User: My target is methyltransferase-like protein 5 from Euryarchaeota, possibly just one domain of it, and my binder is a nanobody.

Target sequence: MNLRHLEMRLERLAGFERPTTRLEQYQTPAPVAARLLHHAAMQGAIEGRVVSDLGCGTGILACGAALLGASPVTGIDIDPAAIAVARRNAETLGVSVEFLVADVRDPGVDWAGLACDTVVMNPPFGAQKAHADRPFIDRALELAGEVYGIFNEGSTPFVAAYTEGRATVEEVIRCAFPMKRTFAHHRKDRVDITVEVIHLRRI

Starting nanobody: QVQLQESGGGLVQPGGSLRLSCAASGSISSSYIYGWYRQAPGKQRELVAAIRFKDYKNYADSVKGRFTISRDNAKNTVYLQMNSLKPEDTAVYYCTAFDIRSSEQYWGQGTQVTVSS

In silico complex, binder last:
Amino acid sequence: MNLRHLEMRLERLAGFERPTTRLEQYQTPAPVAARLLHHAAMQGAIEGRVVSDLGCGTGILACGAALLGASPVTGIDIDPAAIAVARRNAETLGVSVEFLVADVRDPGVDWAGLACDTVVMNPPFGAQKAHADRPFIDRALELAGEVYGIFNEGSTPFVAAYTEGRATVEEVIRCAFPMKRTFAHHRKDRVDITVEVIHLRRI
Amino acid sequence: QVQLQESGGGLVQPGGSLRLSCAASGSISSSYIYGWYRQAPGKQRELVAAIRFKDYKNYADSVKGRFTISRDNAKNTVYLQMNSLKPEDTAVYYCTAFDIRSSEQYWGQGTQVTVSS
């Protein structure tokens, strides 16, 4: 499946029904999700691999990984309402994904048993709680040797410093996407959103 | 609810081998991750090996190359083949099943493995 076809498949997925600011809930834009997954797939990190999506929300990364031939795929999110939407999205795409309602910080989850080949994630940046992304990075490196995460523009120096001695930053892809303002009268108003897709390899 | 029963523990000399078995009964799910944990006196329980859907397996670093987890779906039984045993492998070994969908973890009663001259 090429990048454009993957993006088109992901564009049709349902988003959050009642998003909360406290959880930093927004659906990963389909172009960003497709770019991460296509890049990871070209590196051999997806097809035939065991993949986990940490903080999966409505499941766009998990479902996309399954579309590209990952198996098994596990989506993990603290919000059971998001997981309910994610299950429906998996059904819409005709893919098999196991979903776990859990906090990535919860030591009661059998994280060792959930070890996998690759983690994909769009963790919270910390707009509501400082350092909210750190538990996701820590868990991801515990689970997998290959990690692909979506971060705000400018995050690479922090991620490199935070993971020093535990992982190497293998690649950074800057993704700039025009976003039309919902209330723009003439659709000429837009704001570019830039994120960094960061590939970490565990040492 | 799944019930787990371990067997195959015992006393063995260093360098020896044991095969642990875990018979699962009751409600069996394809979403279960089966595993072996061990706990030595005074230490925290630690993962030894796990096996999940499509026979994806993972091992603690301390046992890689010596221990092999496997399963027989017809018998609903999970095995841990332990070779080249060392005194530091002495522990109570517990079979577990973790249901991804319900986040429930089930434990067996444990079987003692003692590696001693």

Where does the nanobody sit?

Model: It covers strand residues V50, T74 and L100 of the target, loop residues S71, P72, V109 and D110, and a helical stretch from A112 to L114. Both chains are numbered sequentially, without an antibody scheme. Every structure and outcome here is predicted by computation, and none is measured.

User: What does R52Y do?

Model: R52, in the binder's CDR2 loop, hydrogen-bonds to target T74. With tyrosine there, predicted affinity falls sharply, and no reliable pose emerges. A rigid ring probably cannot reproduce the reach of arginine's flexible chain.

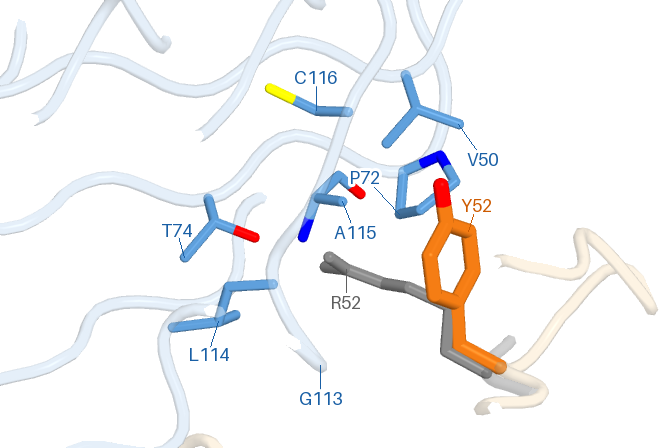
R52Y near target P72 and T74, with the old side chain gray, the new one orange and target residues blue. Throughout, dashed lines are the polar contacts of just the one model drawn; the description keeps to bonds found in a majority of the models.

User: And Y56W+S103K?

Model: Y56 in CDR2 rests against target V50, while S103 in CDR3 grazes target L100, V101 and V109. This variant ranks far lower than the start and cannot be placed with confidence. Either the larger ring or the added charge could be responsible.

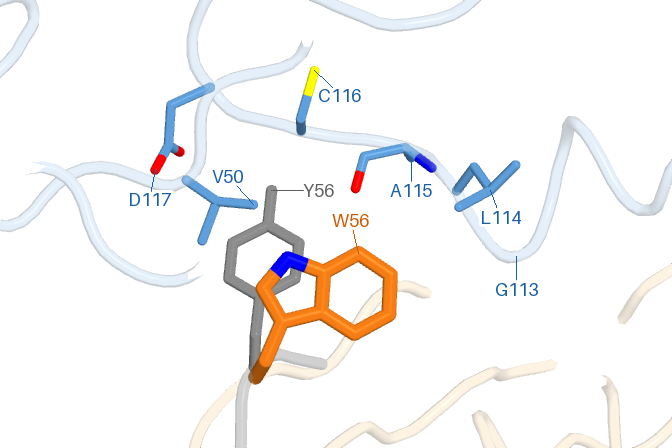
Y56W beside target V50 and A115 to D117.

User: How about F98M+R101L?

Model: Both are in CDR3: F98 lies against target V109 and D110, and R101 brushes target R87, E98 and F99. The modelled interaction gets much weaker, leaving no dependable pose. Losing the aromatic packing is a plausible cause, though the lost charge may also matter.

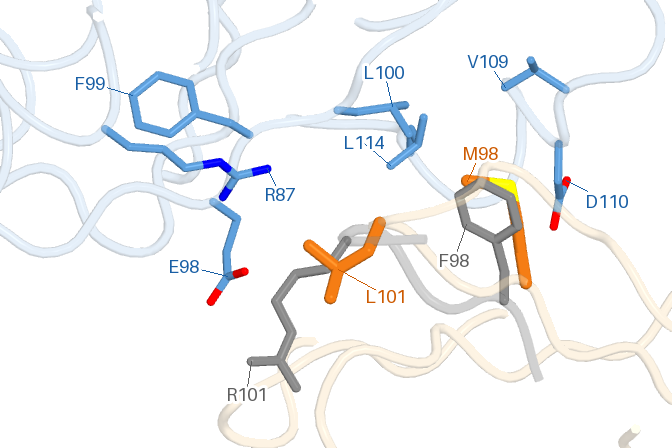
F98M+R101L with target R87, E98, V109 and D110.

User: What happens with F98T+I100V?

Model: Alongside F98's contact with target V109 and D110, CDR3's I100 nestles against target L100 and L114. The variant is a far poorer predicted binder, with uncertain placement. Shrinking both side chains probably leaves this hydrophobic patch underfilled.

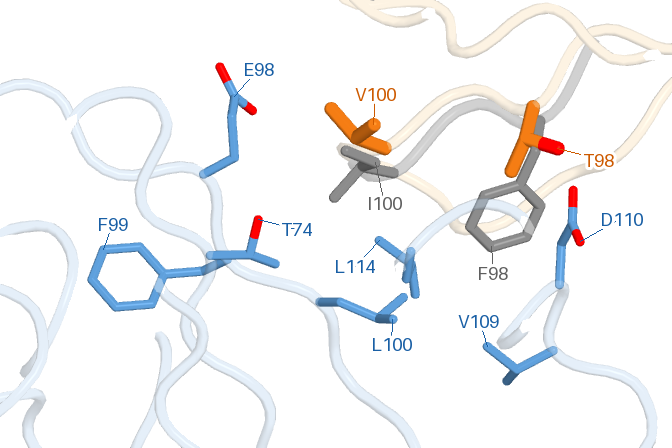
F98T+I100V with target L100, V109, D110 and L114.

User: And S31L+Y56T?

Model: S31 in CDR1 just reaches target E98, and Y56 covers target V50. Predicted affinity decreases steeply, and no convincing pose appears. Threonine may be too short to replace the ring, but this pair does not separate the two effects.

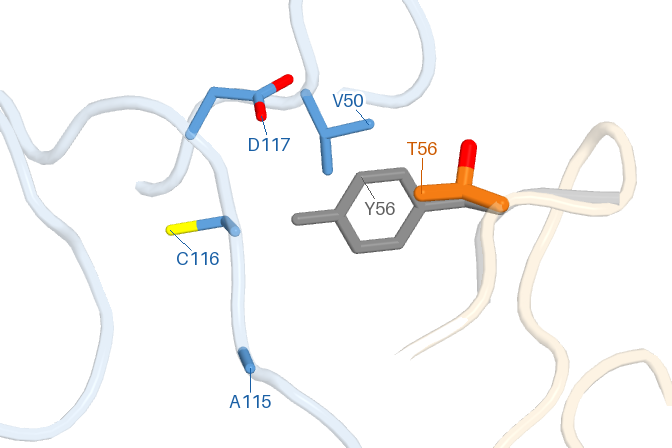
Y56T near target V50, A115, C116 and D117.

User: What about F53Y+Y56N?

Model: These CDR2 rings lean on target P72 and V50, respectively. The variant ranks far below the start, without a trustworthy pose. Both replacements add polarity, which may suit those nonpolar partners poorly.

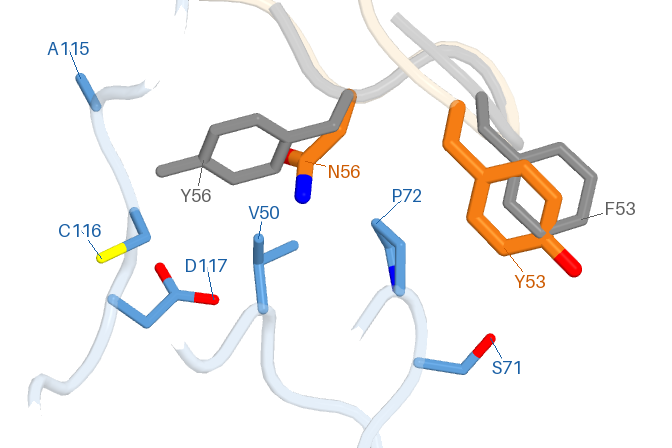
F53Y+Y56N with target V50, S71 and P72.

User: What does R52L+Y56R give?

Model: It replaces the binder's partners for target T74 and V50. Predicted affinity is about unchanged, so the start remains the best design so far. The nanobody sits differently, however. L52 meets target I193, while R56 hydrogen-bonds to target N122, N152 and the I150 backbone, and lies against target F125, F151 and N152. These contacts may offset the lost ones, but they say little about the original site.

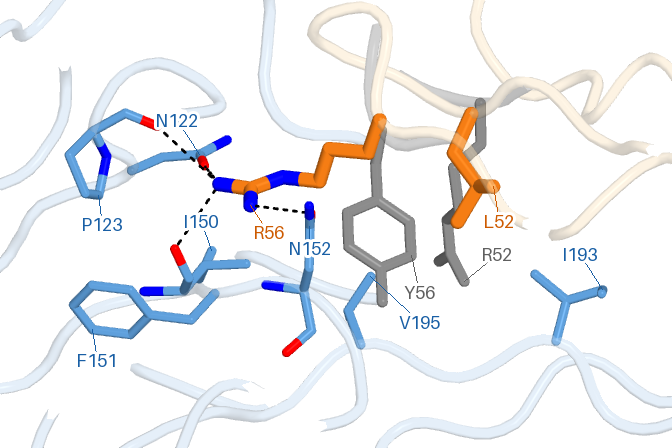
R52L+Y56R in the new pose, with target N122, I150, F151, N152 and I193.

User: And R52V+K54Q?

Model: R52 bonds to target T74, and its CDR2 neighbour K54 touches and hydrogen-bonds to target S71. This variant ranks about level with the start and is not kept. Again the pose shifts, with V52 against target I193 and Q54 hydrogen-bonded to target N122. An aliphatic residue at binder position 52 may favor this other surface, though neither variant isolates it.

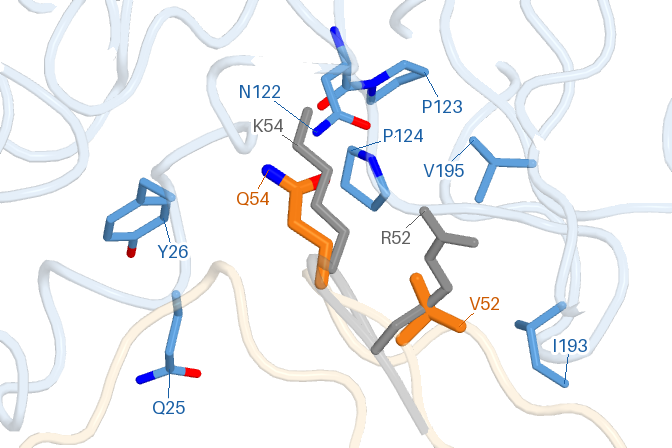
R52V+K54Q in the new pose, with target N122 and I193.

User: What about R52Y+K54Q?

Model: The same hydrogen bonds, to target T74 and S71, are at stake. Here the modelled interaction gets far weaker, and no pose is well defined. Only position 52 differs from the previous variant, suggesting that tyrosine supports neither arrangement.

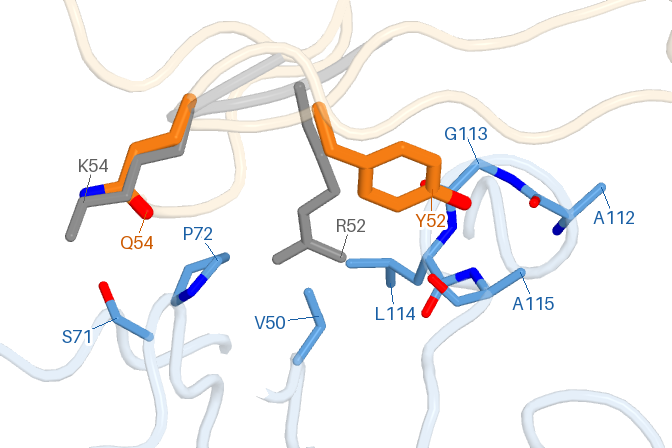
R52Y+K54Q near target V50, S71 and P72.

User: How does I33H fare?

Model: I33 in CDR1 sits against target G113 and L114. Predicted affinity falls a long way, with no clear placement. That helical surface probably suits an aliphatic side chain better than a polar ring.

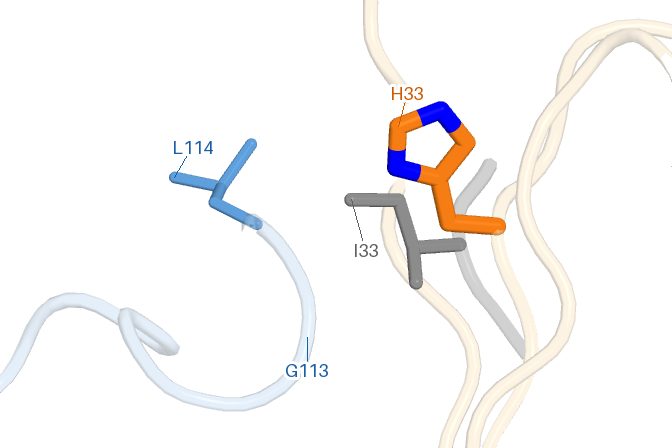
I33H beside target G113 and L114.

User: And Y56K?

Model: This exchanges the ring on target V50 for a flexible, charged chain. The result is a much poorer predicted binder whose pose is unresolved. Lysine presumably lacks the broad face that tyrosine lays over the valine.

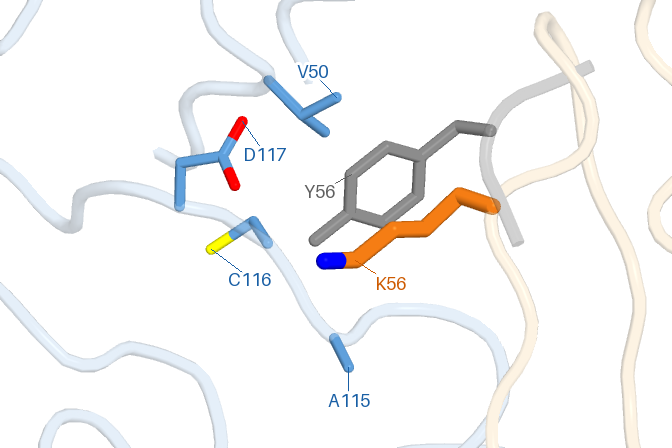
Y56K with target V50 and D117.

User: What does Y56T do alone?

Model: It too removes the ring that covers target V50. Predicted affinity decreases greatly, and there is no credible pose. Lost packing is the likely reason, and this replacement could account for the S31L+Y56T result without any harm from S31L.

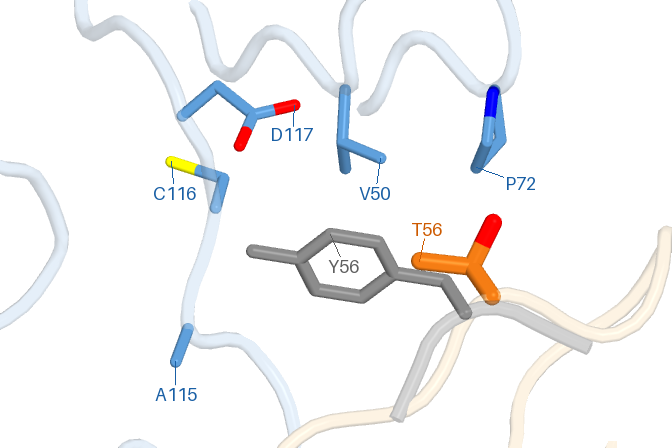
Y56T with target V50, P72 and A115 to D117.

User: How about N58Q?

Model: N58 in CDR2 hydrogen-bonds to the backbone of target A112. The variant ranks far lower, with no secure placement. Glutamine keeps the amide but adds a carbon, so the bond probably depends on exact reach.

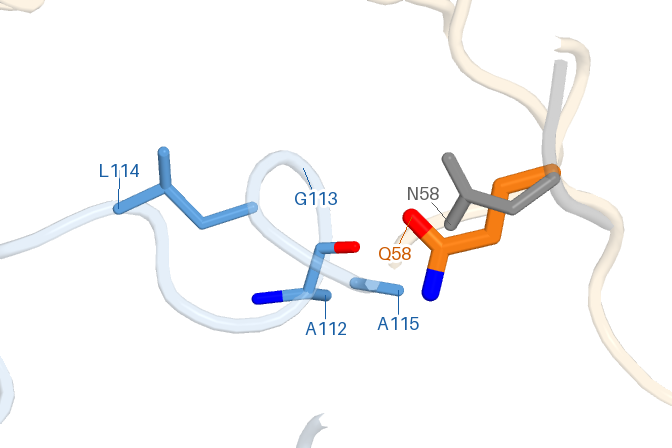
N58Q near target A112 and G113.

User: And N58L+F98L?

Model: N58 holds the target A112 backbone, and F98 presses on target V109 and D110. The modelled interaction gets much weaker, and the pose is uncertain. Leucine offers neither a hydrogen-bonding side chain nor an aromatic face, so either loss could contribute.

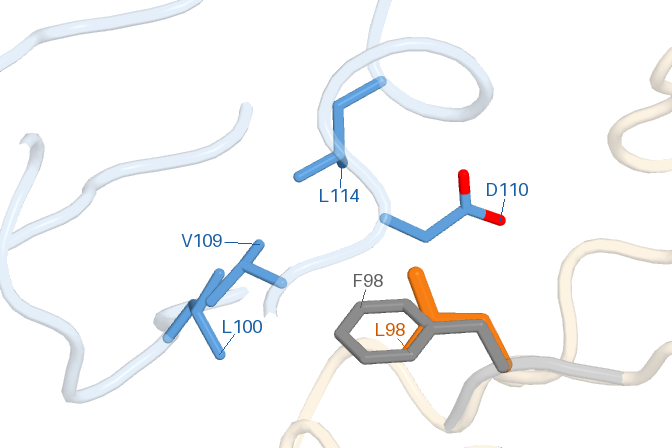
F98L among target L100, V109, D110 and L114.

User: What does Q105S do?

Model: Q105 in CDR3 rests on target D110 and hydrogen-bonds to it. Predicted affinity rises sharply, making this the best design so far, and Q105S is carried forward. Serine only skims target G108, so the contacts do not explain the gain. Perhaps the shorter chain relieves crowding around target D110, which binder Y37 and F98 also engage.

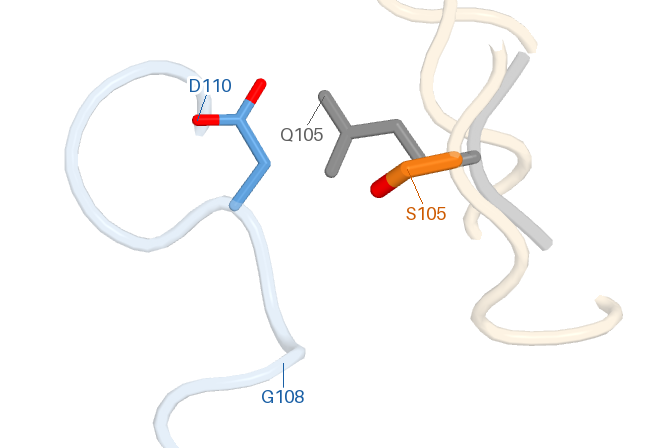
Q105S with target G108 and D110.

User: What about K54A on that design?

Model: K54 hydrogen-bonds to target S71. The variant is a poorer predicted binder than Q105S alone, so lysine stays. Alanine makes no consistent target contact, and the missing bond is the likely cost.

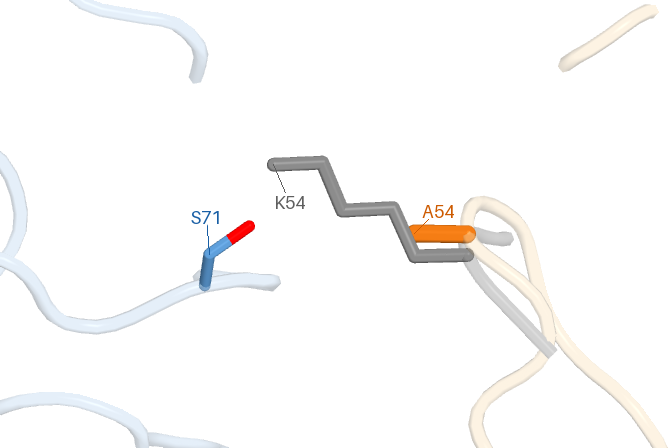
K54A beside target S71.

User: And A50L?

Model: The binder's A50, in CDR2, lightly touches target G113. Predicted affinity falls steeply relative to the Q105S design, with no reliable pose. There is probably too little room for leucine against the helix.

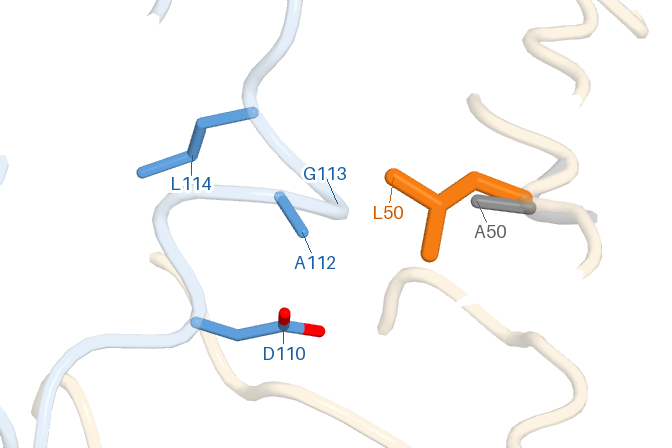
A50L near target A112, G113 and L114.

User: How about F53L+E104K?

Model: In the Q105S design, F53 only grazes target P72, and E104 in CDR3 has no lasting target contact. The modelled interaction gets stronger, and both replacements are kept. L53 brushes target P72 and E98, while K104 still has no steady partner. These contacts hardly explain the gain. The charge reversal might suit a site bearing target E98 and D110, but neither replacement can be credited alone.

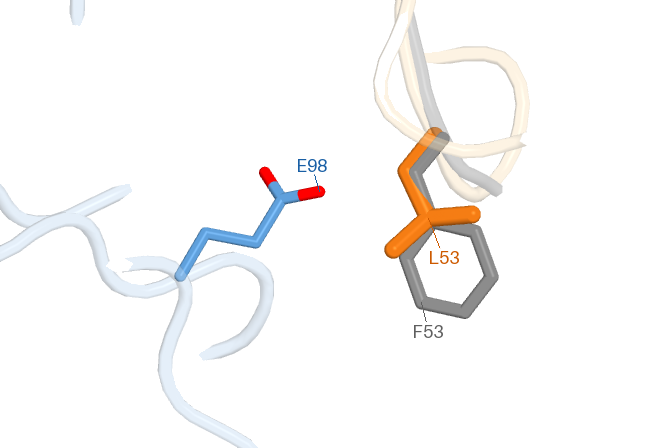
F53L beside target E98.

User: Which design ranks highest overall?

Model: The one carrying F53L+E104K+Q105S. It is a far better predicted binder than the start, and its interface is modelled with moderate confidence.

Final sequence: QVQLQESGGGLVQPGGSLRLSCAASGSISSSYIYGWYRQAPGKQRELVAAIRLKDYKNYADSVKGRFTISRDNAKNTVYLQMNSLKPEDTAVYYCTAFDIRSSKSYWGQGTQVTVSS

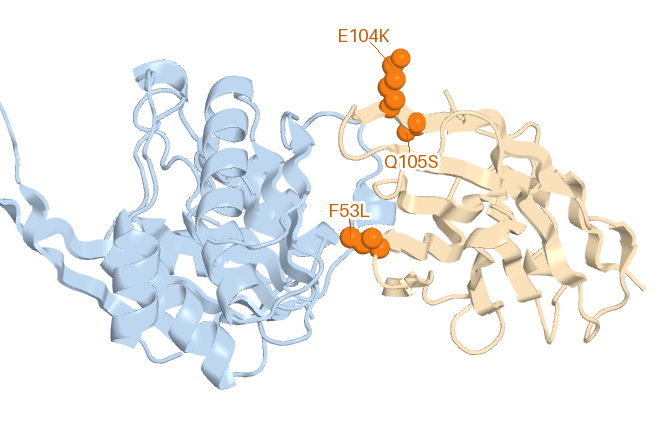
The whole final complex, with the target pale blue, the binder pale orange and the side chains of F53L+E104K+Q105S as orange spheres.

User: What does this target want from a binder?

Model: The predictions favor hydrophobic packing supported by well-placed hydrogen bonds. For packing, the binder uses aliphatic I33 on target G113 and L114, aliphatic I100 on target E98, L100 and L114, aromatic Y56 on target V50, and aromatic F98 on target V109 and D110. The evidence for F98 and I100 comes only from paired replacements.

For hydrogen bonds, they favor the binder's long R52 and K54 reaching target T74 and S71, and its short N58 amide meeting the target A112 backbone. In the framework, Y37 bonds to target D110 and L47 rests on target A112, though no variant tests either.

They also favor a small serine at binder position 105, and L53 and K104 as a pair. They disfavor extra bulk at binder position 50, tyrosine at 52, histidine at 33, alanine at 54, lysine or threonine at 56, and a longer amide at 58. Aliphatic residues at 52 call for caution, since both variants containing one move to a different modelled pose with no gain in predicted affinity.